Interviewer: The target is DUF1840 domain-containing protein, from Betaproteobacteria. What are the two starting sequences?

Designer: Residues are counted straight along each chain.
Target: MAALVHFESRIGNLIMFRHHATQLLKIMGLSGEVPSAILPDEISVALSRAREHPSLKDSLKDENKPTNNDNNIDLNTRAKPLFDLLERAKSRNCEVMWR
Starting binder, a nanobody: QVQLQESGGGLVMTGGSLRLSCAVSGRTSDILTMAWFRQAPGKEREFVSGMSWNIPRTYSADSVKDRFTISRDKTKNTVYLQMNSLKPEDTAVYYCAASGLLLAPEEQREKNFDYWGQGTQVTVSS

This is the structural model for those sequences.
């Protein structure tokens, strides 16, 4: 059973598998360490880094990839709940921490 | 792709002040965190003070936080370390370092910095 990462803030919580969480954190220009946190004034920089990351740009393509054991799950789909949490945290001036 | 050049080191008396400069050149858009580290003879390189590149937030090691101040001049791509009330134990080679990561305070460790200057010697004499 894979380890879980819990993102926590005053405005919401999100749980995801550690390897997905670490991938997204690094795409945002964060260390990927657990536990850690992001302050509200850092969120804009992190989201901007993520939008320009090659992995996210590649996931925006509409590709036909019919394979039996496809590990190329759309990164944008996995990222959306976390990015939504971060946007709300930014607008409410709240930090987000994870462990 | 990022190059760092320290200057301003030298010999200073106990209780004196010194200001180090770090000129930053190359692809500065890759930088999210800047820091100063130091290494005394026979010791590991240790964190001194750091700052976020895009956000006015700084961090300092407890041993220097009332005496040393990190700052920067955006127009010159230069980072400074103002060192006041210097003590003999501050004697070290001081290094400027840069990272492409947003680093939390507990993450200001040598392994998280990808770009390093050559270092500048600071010697504090009695």
């Amino acid at each position: 059973m894979a380890a879980l990462v819990h993102f926590e803030s005053r405005i919401g919580n999100l749980i995801m598998f550690r390897h997905h969480a670490t991938q997204l954190l690094k795409i945002m220009g964060l260390s990927g360490e657990v536990p850690s946190a992001i302050l509200p004034d850092e969120i804009s920089v992190a989201l901007s880094r993520a939008r320009e990351h090659p992995s996210l740009k590649d996931s925006l393509k509409d590709e036909n990839k019919p394979t039996n054991n496809d590990n190329n799950i759309d990164l944008n789909t996995r990222a959306k709940p976390l990015f939504d949490l971060l946007e709300r945290a930014k607008s409410r001036n709240c930090e987000v921490m994870w462990r | 792709q990022v190059q760092l050049q320290e200057s301003g080191g030298g010999l200073v008396m106990t209780g004196g002040s010194l200001r180090l400069s770090c000129a930053v050149s190359g692809r500065t858009s890759d930088i999210l965190t800047m820091a100063w580290f130091r290494q005394a003879p026979g010791k590991e390189r240790e964190f001194v003070s750091g700052m976020s590149w895009n956000i006015p937030r700084t961090y300092s090691a407890d041993s220097v936080k009332d005496r040393f101040t990190i700052s920067r001049d955006k127009t010159k791509n230069t980072v400074y370390l103002q060192m006041n009330s210097l003590k003999p134990e501050d004697t070290a080679v001081y290094y400027c370092a840069a990272s492409g990561l947003l680093l939390a305070p507990e993450e200001q460790r040598e392994k998280n910095f990808d770009y390093w200057g050559q270092g500048t010697q600071v010697t504090v004499s009695s």
Both the structures and the shifts in binding are computed, the latter by a model that scores predicted interfaces; nothing here is measured.

Interviewer: The first mutation is R to Y at position 109, in CDR3. Which direction does binding move?

Designer: Steeply downward, in the prediction. In the baseline, the binder's R109 forms a salt bridge with the target's E33. Tyrosine is large and can form hydrogen bonds, but it carries no positive charge to pair with that acid. The likely reason for the drop is the lost charge pairing, although the model finds no placement of this mutant it can trust, so its new contacts are unknown. The baseline stays as it is.

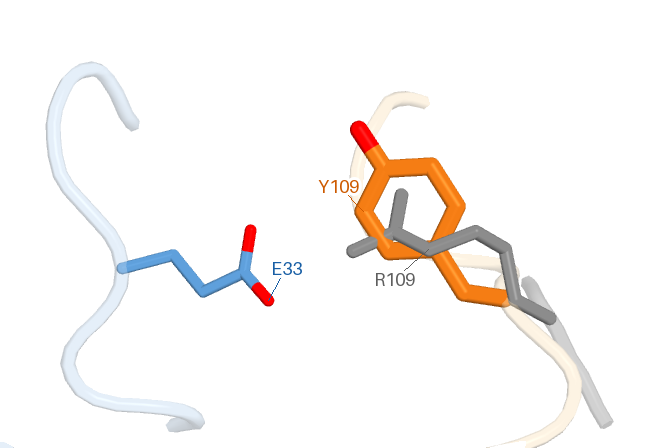
R109Y: the old arginine is gray, the new tyrosine orange, and the target's E33 blue. Dashes in these pictures mark polar contacts in a single prediction; a bond that most other predictions lack is treated as absent in the text.

Interviewer: Next is L to F at position 32, in CDR1. Is that harmful or helpful?

Designer: Harmful, apparently: predicted binding gets plainly worse. The binder's L32 rests against V45 and the side chain of R49 on the target. Phenylalanine is also greasy but bulkier, and may fit poorly among the present neighbours. That is only an inference, because the mutant's docking is too uncertain to show where the ring goes. L32 stays in the baseline.

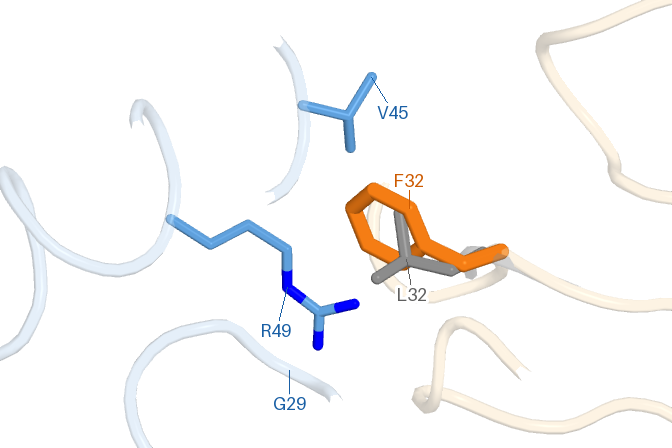
L32F, shown with the target's G29, V45 and R49.

Interviewer: My supervisor wants this one checked: with L to I at position 103, in CDR3, is the mutant a better binder than the baseline?

Designer: No, it's a far poorer binder by prediction. That is surprising, since L103 only grazes the target's S31, and isoleucine is just as greasy and the same size. The direct contacts don't explain the loss. One possibility is that leucine's shape helps hold the CDR3 loop, but the mutant has no reliable pose to test that against. The baseline keeps L103.

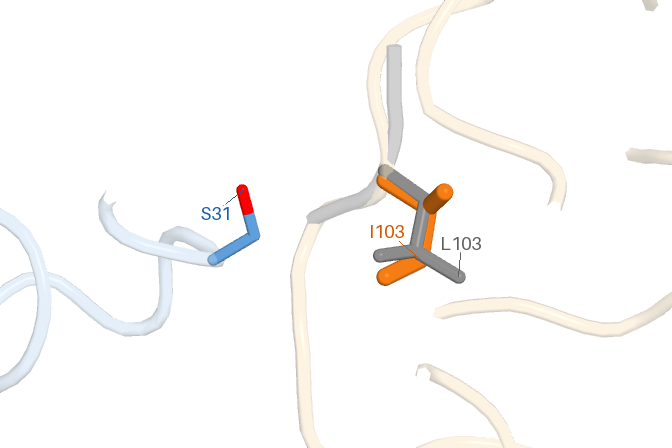
L103I, shown with the target's S31.

Interviewer: Now two mutations together: R to H at position 57, in CDR2, and L to Y at position 101, in CDR3. Which direction does binding move?

Designer: Nowhere; the prediction stays flat. R57 lies along the target's L39 and makes salt bridges with D41 and E42. H57 still touches L39 and E42, and hydrogen-bonds to both acids. Meanwhile, L101 packs against G29, and Y101 extends that contact to L30 and S31. Histidine's polar ring may preserve enough of arginine's role, but the pair is tested together, so a loss at one site could be hiding a gain at the other. Neither mutation is carried forward.

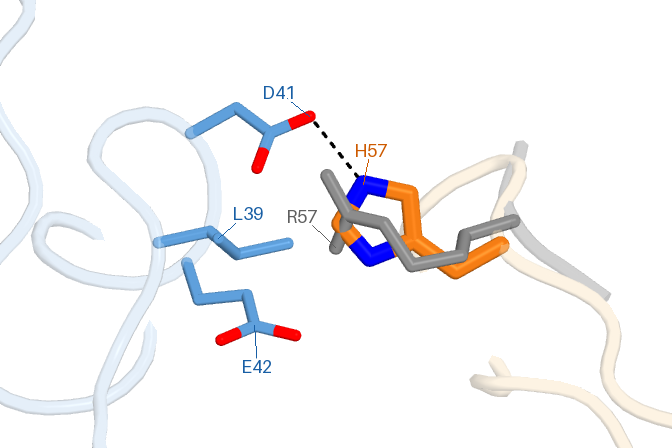
R57H, shown with the target's L39, D41 and E42.

Interviewer: E to G at position 107, in CDR3. Harmful or helpful?

Designer: Harmful, apparently, and by a wide margin in the model. E107 hydrogen-bonds to the target's S31 and S36. It also sits against E33, where two negative charges face each other uncomfortably. Glycine removes that repulsion, but it has no side chain to reach the serines. Losing those hydrogen bonds probably costs more than the relief is worth, though the mutant's own interface can't be predicted with confidence. E107 stays.

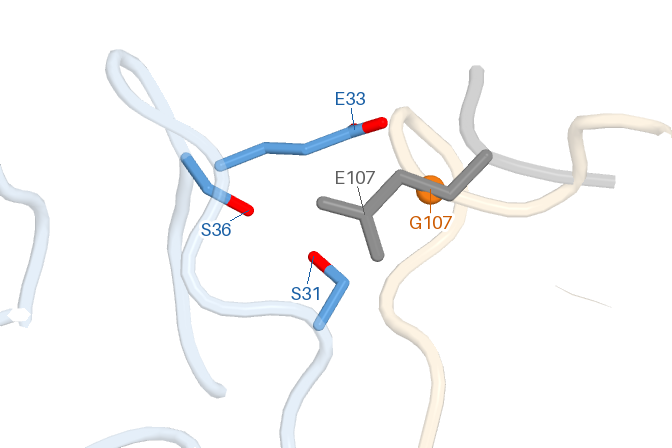
E107G, shown with the target's S31, E33 and S36.

Interviewer: Another pair: D to G at position 30, in CDR1, and N to H at position 112, in CDR3. Is this mutant a better binder than the baseline?

Designer: Yes, it's the better binder, as predicted, and it becomes the new baseline. At position 30, the aspartate's backbone hydrogen-bonds to the target's R49, while G30 only brushes that residue. At position 112, asparagine merely grazes E33, whereas histidine hydrogen-bonds to it. The new bond to an acidic residue is a plausible source of the gain, but no mutant here separates the two changes, so the credit remains shared.

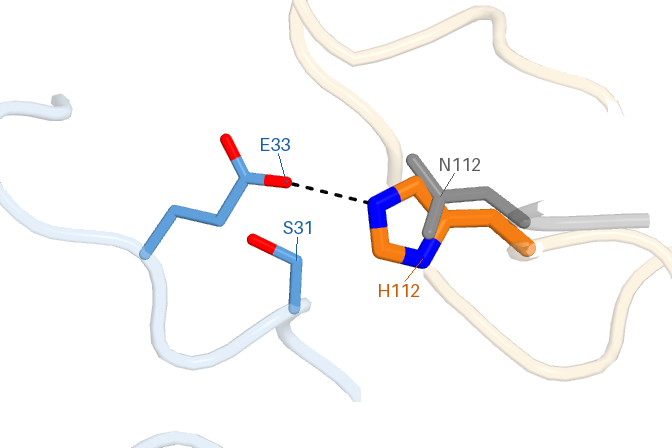
N112H, shown with the target's S31 and E33.

Interviewer: Back to position 109, this time R to T. Which direction does binding move?

Designer: Sharply downward, according to the model. R109 is still paired with the target's E33 in the new baseline. Threonine is small, polar and uncharged, so it can't replace that salt bridge. Tyrosine fails here too, which suggests that the positive charge matters more than bulk or polarity. Once again the mutant's pose is unreliable, and R109 is kept.

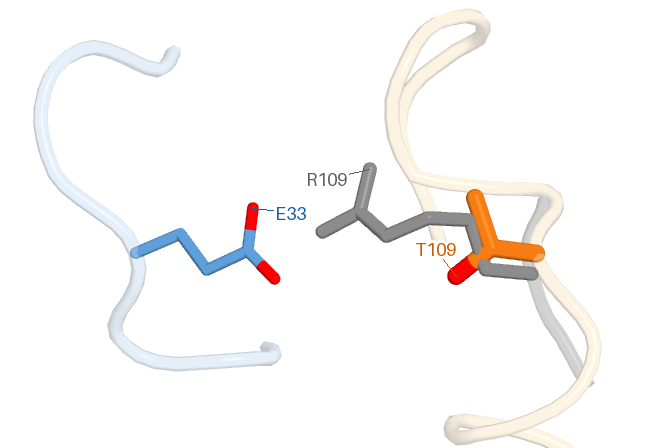
R109T, shown with the target's E33.

Interviewer: And E to N at position 107: harmful or helpful?

Designer: Harmful, apparently, with another large predicted drop. Asparagine can hydrogen-bond and would remove the like charge facing E33, so on paper it looks kinder than glutamate. But it is shorter, and may not reach S31 and S36 as E107 does. The model gives no dependable view of N107, so that remains a guess. The baseline keeps its glutamate.

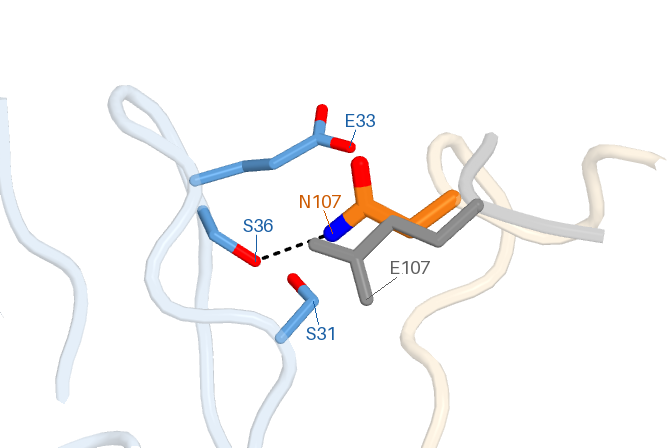
E107N, shown with the target's S31, E33 and S36.

Interviewer: Two more together: G to R at position 30 and L to S at position 103. Does the mutant bind better than the baseline?

Designer: No, it's predicted to be a much poorer binder. G30 lies beside the target's R49, so an arginine there could set two positive charges against each other. At 103, a small polar serine replaces a greasy leucine that has only slight contact with S31. Either change could do the damage; the pair can't say which, and no trustworthy pose helps decide. Both are dropped.

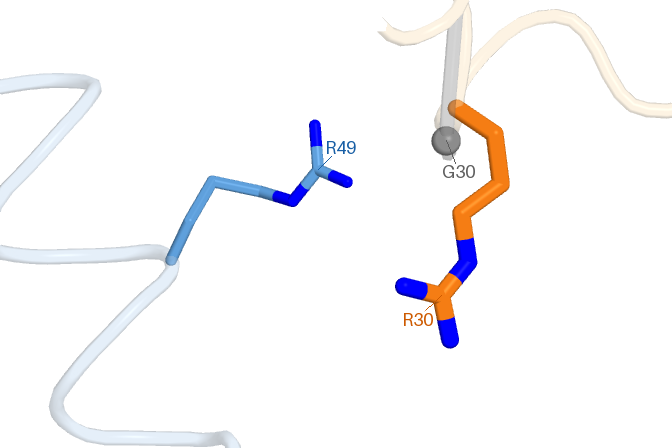
G30R, shown with the target's R49.

Interviewer: G to D at position 100, in CDR3. Which way does binding go?

Designer: Neither way; the predicted change is negligible. The contact here is a hydrogen bond from the binder's backbone to the target's R49, and D100 keeps it. Because the backbone does the work, the added side chain probably matters little. Aspartate's negative charge near R49 might look attractive, but the model shows no extra contact from it. G100 stays in the baseline.

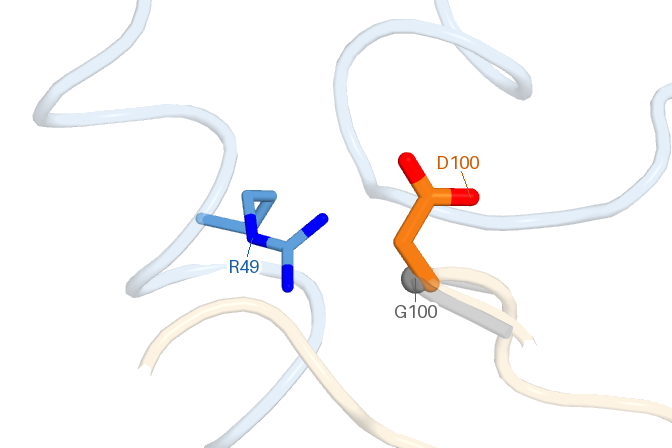
G100D, shown with the target's R49.

Interviewer: L to I at position 102, also in CDR3. Is it harmful or helpful?

Designer: Helpful, apparently: predicted binding improves, and I102 joins the baseline. The backbone pairing with the target's G29 survives. L102 packs against L30, V45 and A46; I102 keeps L30 and A46, but touches E42 instead of V45. Both side chains are greasy and suit this pocket, so the small shift in contacts doesn't really explain why isoleucine is preferred.

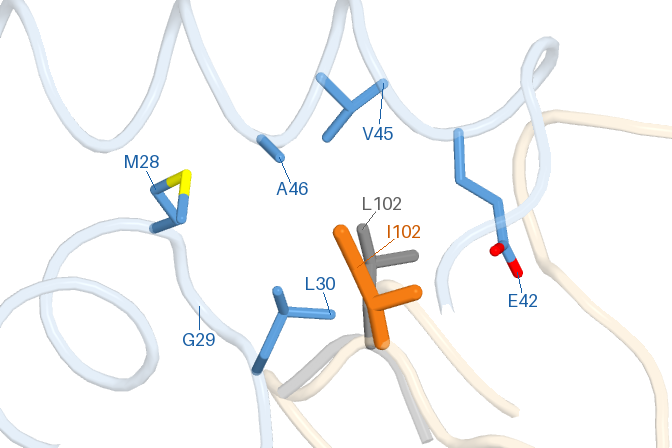
L102I, shown with the target's M28, G29, L30, E42, V45 and A46.

Interviewer: Now R to Y at position 57 together with L to N at position 103. Is this a better binder than the baseline?

Designer: No, it's far poorer in the prediction. In this baseline, R57 packs on the target's L39 and makes a salt bridge with E42. Tyrosine could still cover L39, but it has no positive charge for the acid. N103 swaps a greasy side chain for a polar one. The loss may come from either position or both, and the mutant's interface isn't predicted clearly enough to tell. R57 and L103 remain.

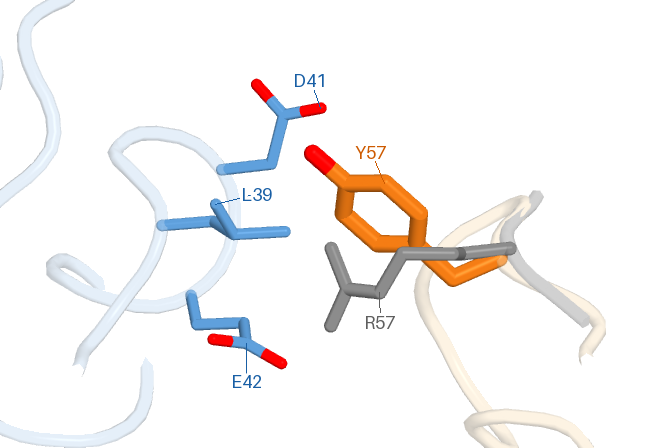
R57Y, laid onto the earlier design's pose, with the target's L39, D41 and E42.

Interviewer: Y to T at position 59, in CDR2. Which direction does binding move?

Designer: It holds level, as far as the model can tell. Y59 only skims the target's L39, and the smaller threonine has no lasting contact with the target at all. With so little at stake, there is probably little to lose. The mutation isn't adopted.

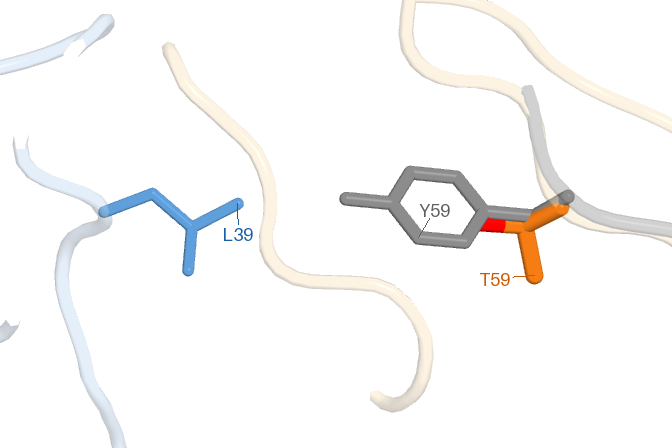
Y59T, shown with the target's L39.

Interviewer: Another double mutant: L to A at position 101 and L to R at position 103. Harmful or helpful?

Designer: Harmful, apparently, and severely so in the prediction. L101 lightly touches the target's G29, L30 and S31, and alanine has less greasy surface to offer them. R103 puts a long, charged side chain where leucine only grazes S31. The two effects can't be separated, and the predicted docking is too unsure to show what breaks. Both leucines stay.

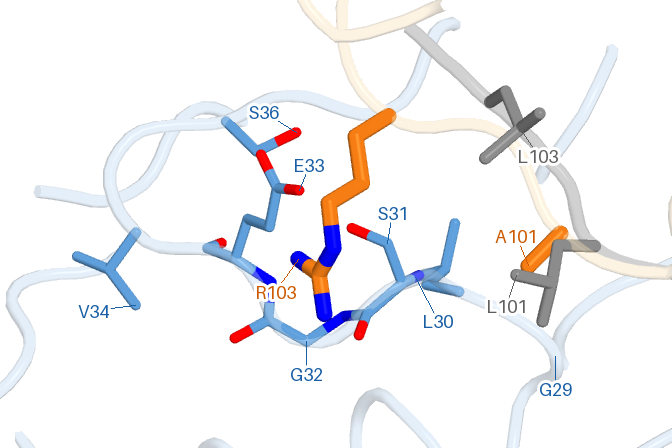
L101A and L103R, laid onto the earlier design's pose, with the target's G29, L30, S31, G32, E33, V34 and S36.

Interviewer: E to F at position 106, in CDR3. My supervisor's question again: is it a better binder than the baseline?

Designer: Yes, it's the better binder by prediction, and it becomes the new baseline. E106 has no lasting contact with the target. F106 packs against S36, so a broad aromatic ring now covers a spot where the glutamate was idle. That added contact is the likeliest reason for the gain.

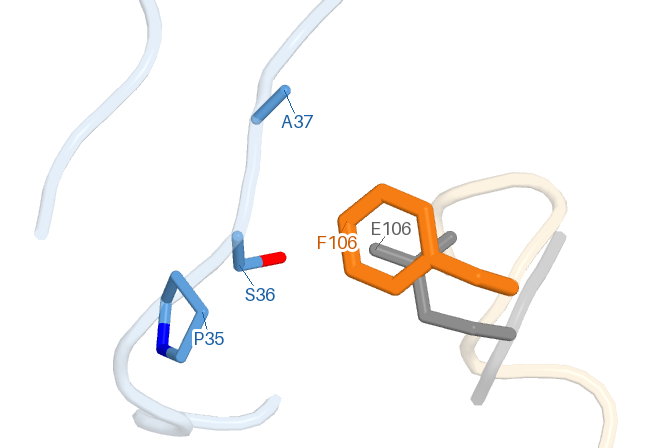
E106F, shown with the target's P35, S36 and A37.

Interviewer: L to F at position 32 returns, now with I to L at position 55, in CDR2. Which direction does binding move?

Designer: Upward, in the prediction, so both mutations enter the baseline. F32 packs on the target's E42 and V45, where L32 leans on V45 and R49. L55 keeps the same contacts with D41 and E42 that I55 has. G30 loses its backbone hydrogen bond to R49, yet the overall prediction still improves. F32 alone is worse in the starting design, so its effect seems to depend on its surroundings. Whether L55 or the other changes made since then allow it to work is unresolved.

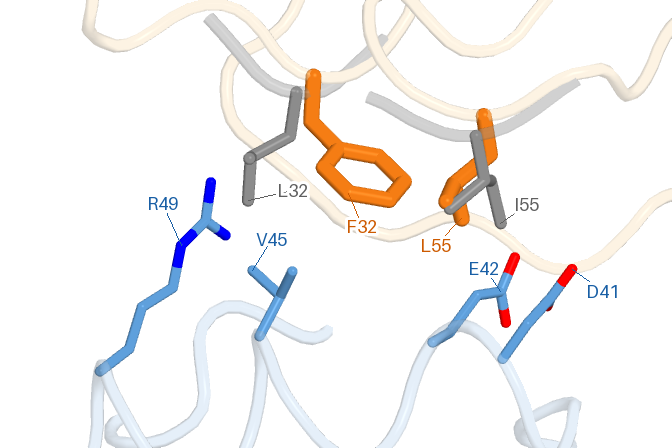
L32F and I55L, shown with the target's D41, E42, V45 and R49.

Interviewer: And L to Y at position 103: harmful or helpful?

Designer: Harmful, apparently, by a large predicted margin, even though this mutant has a pose worth reading. L103 only grazes S31 and E42, while Y103 packs on L39. Elsewhere, F32 gains R49, S52 hydrogen-bonds to E42, and L101 packs on L30. Against that, R57 loses its salt bridge with E42, and E107 moves away from E33, which removes a repulsion. The lost salt bridge may be part of the cost, but the contacts as a whole don't account for so large a drop. L103 stays.

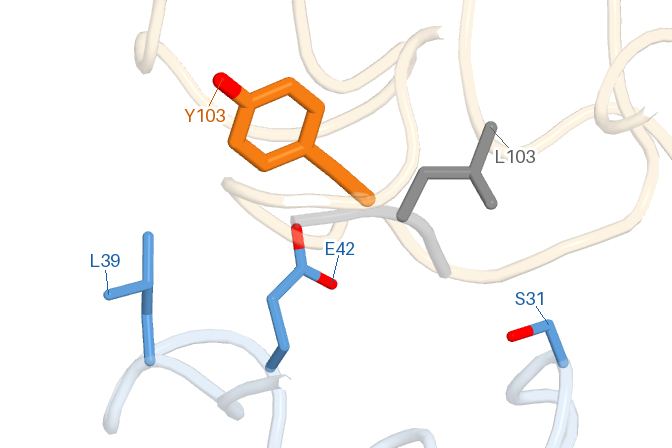
L103Y, shown with the target's S31, L39 and E42.

Interviewer: Which design stands as the overall best?

Designer: The baseline with G30, F32, L55, I102, F106 and H112, which is predicted to bind far better than the starting design.
Final binder: QVQLQESGGGLVMTGGSLRLSCAVSGRTSGIFTMAWFRQAPGKEREFVSGMSWNLPRTYSADSVKDRFTISRDKTKNTVYLQMNSLKPEDTAVYYCAASGLILAPFEQREKHFDYWGQGTQVTVSS

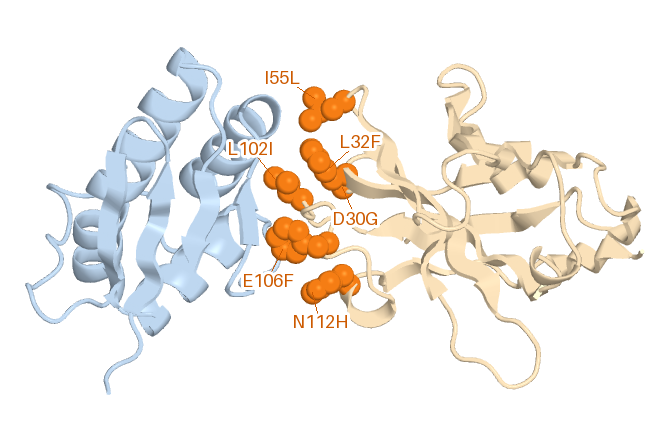
The whole final complex, with the target pale blue, the binder pale orange, and the side chains that differ from the start as orange spheres.

Interviewer: What does this target want from a binder?

Designer: The predictions favor matching its acidic patches with positive charge. R109 should stay arginine opposite E33, since both uncharged replacements fail. K111 also makes a salt bridge with E33 in the final model, and H112 adds a hydrogen bond, though its benefit is tested only alongside G30. R57 serves L39, D41 and E42; histidine there is tolerated in a double mutant, while tyrosine appears only in a failing one.

Around L30, V45 and A46, the target favors a greasy side chain, with isoleucine preferred at 102. F106 adds useful aromatic cover over S36. F32 is favored only in the later setting, together with L55.

E107 is the exception to the charge rule: it faces E33, yet its hydrogen bonds to S31 and S36 seem worth keeping, and neither glycine nor asparagine substitutes for it. L103 is best left alone: isoleucine and tyrosine each fail by themselves, and serine, asparagine and arginine fail in combinations. Positions 59 and 100 look more forgiving, at least to the single changes tried.

So avoid removing the positive charge facing E33, trimming E107, or judging a residue like L103 unimportant because it makes little direct contact.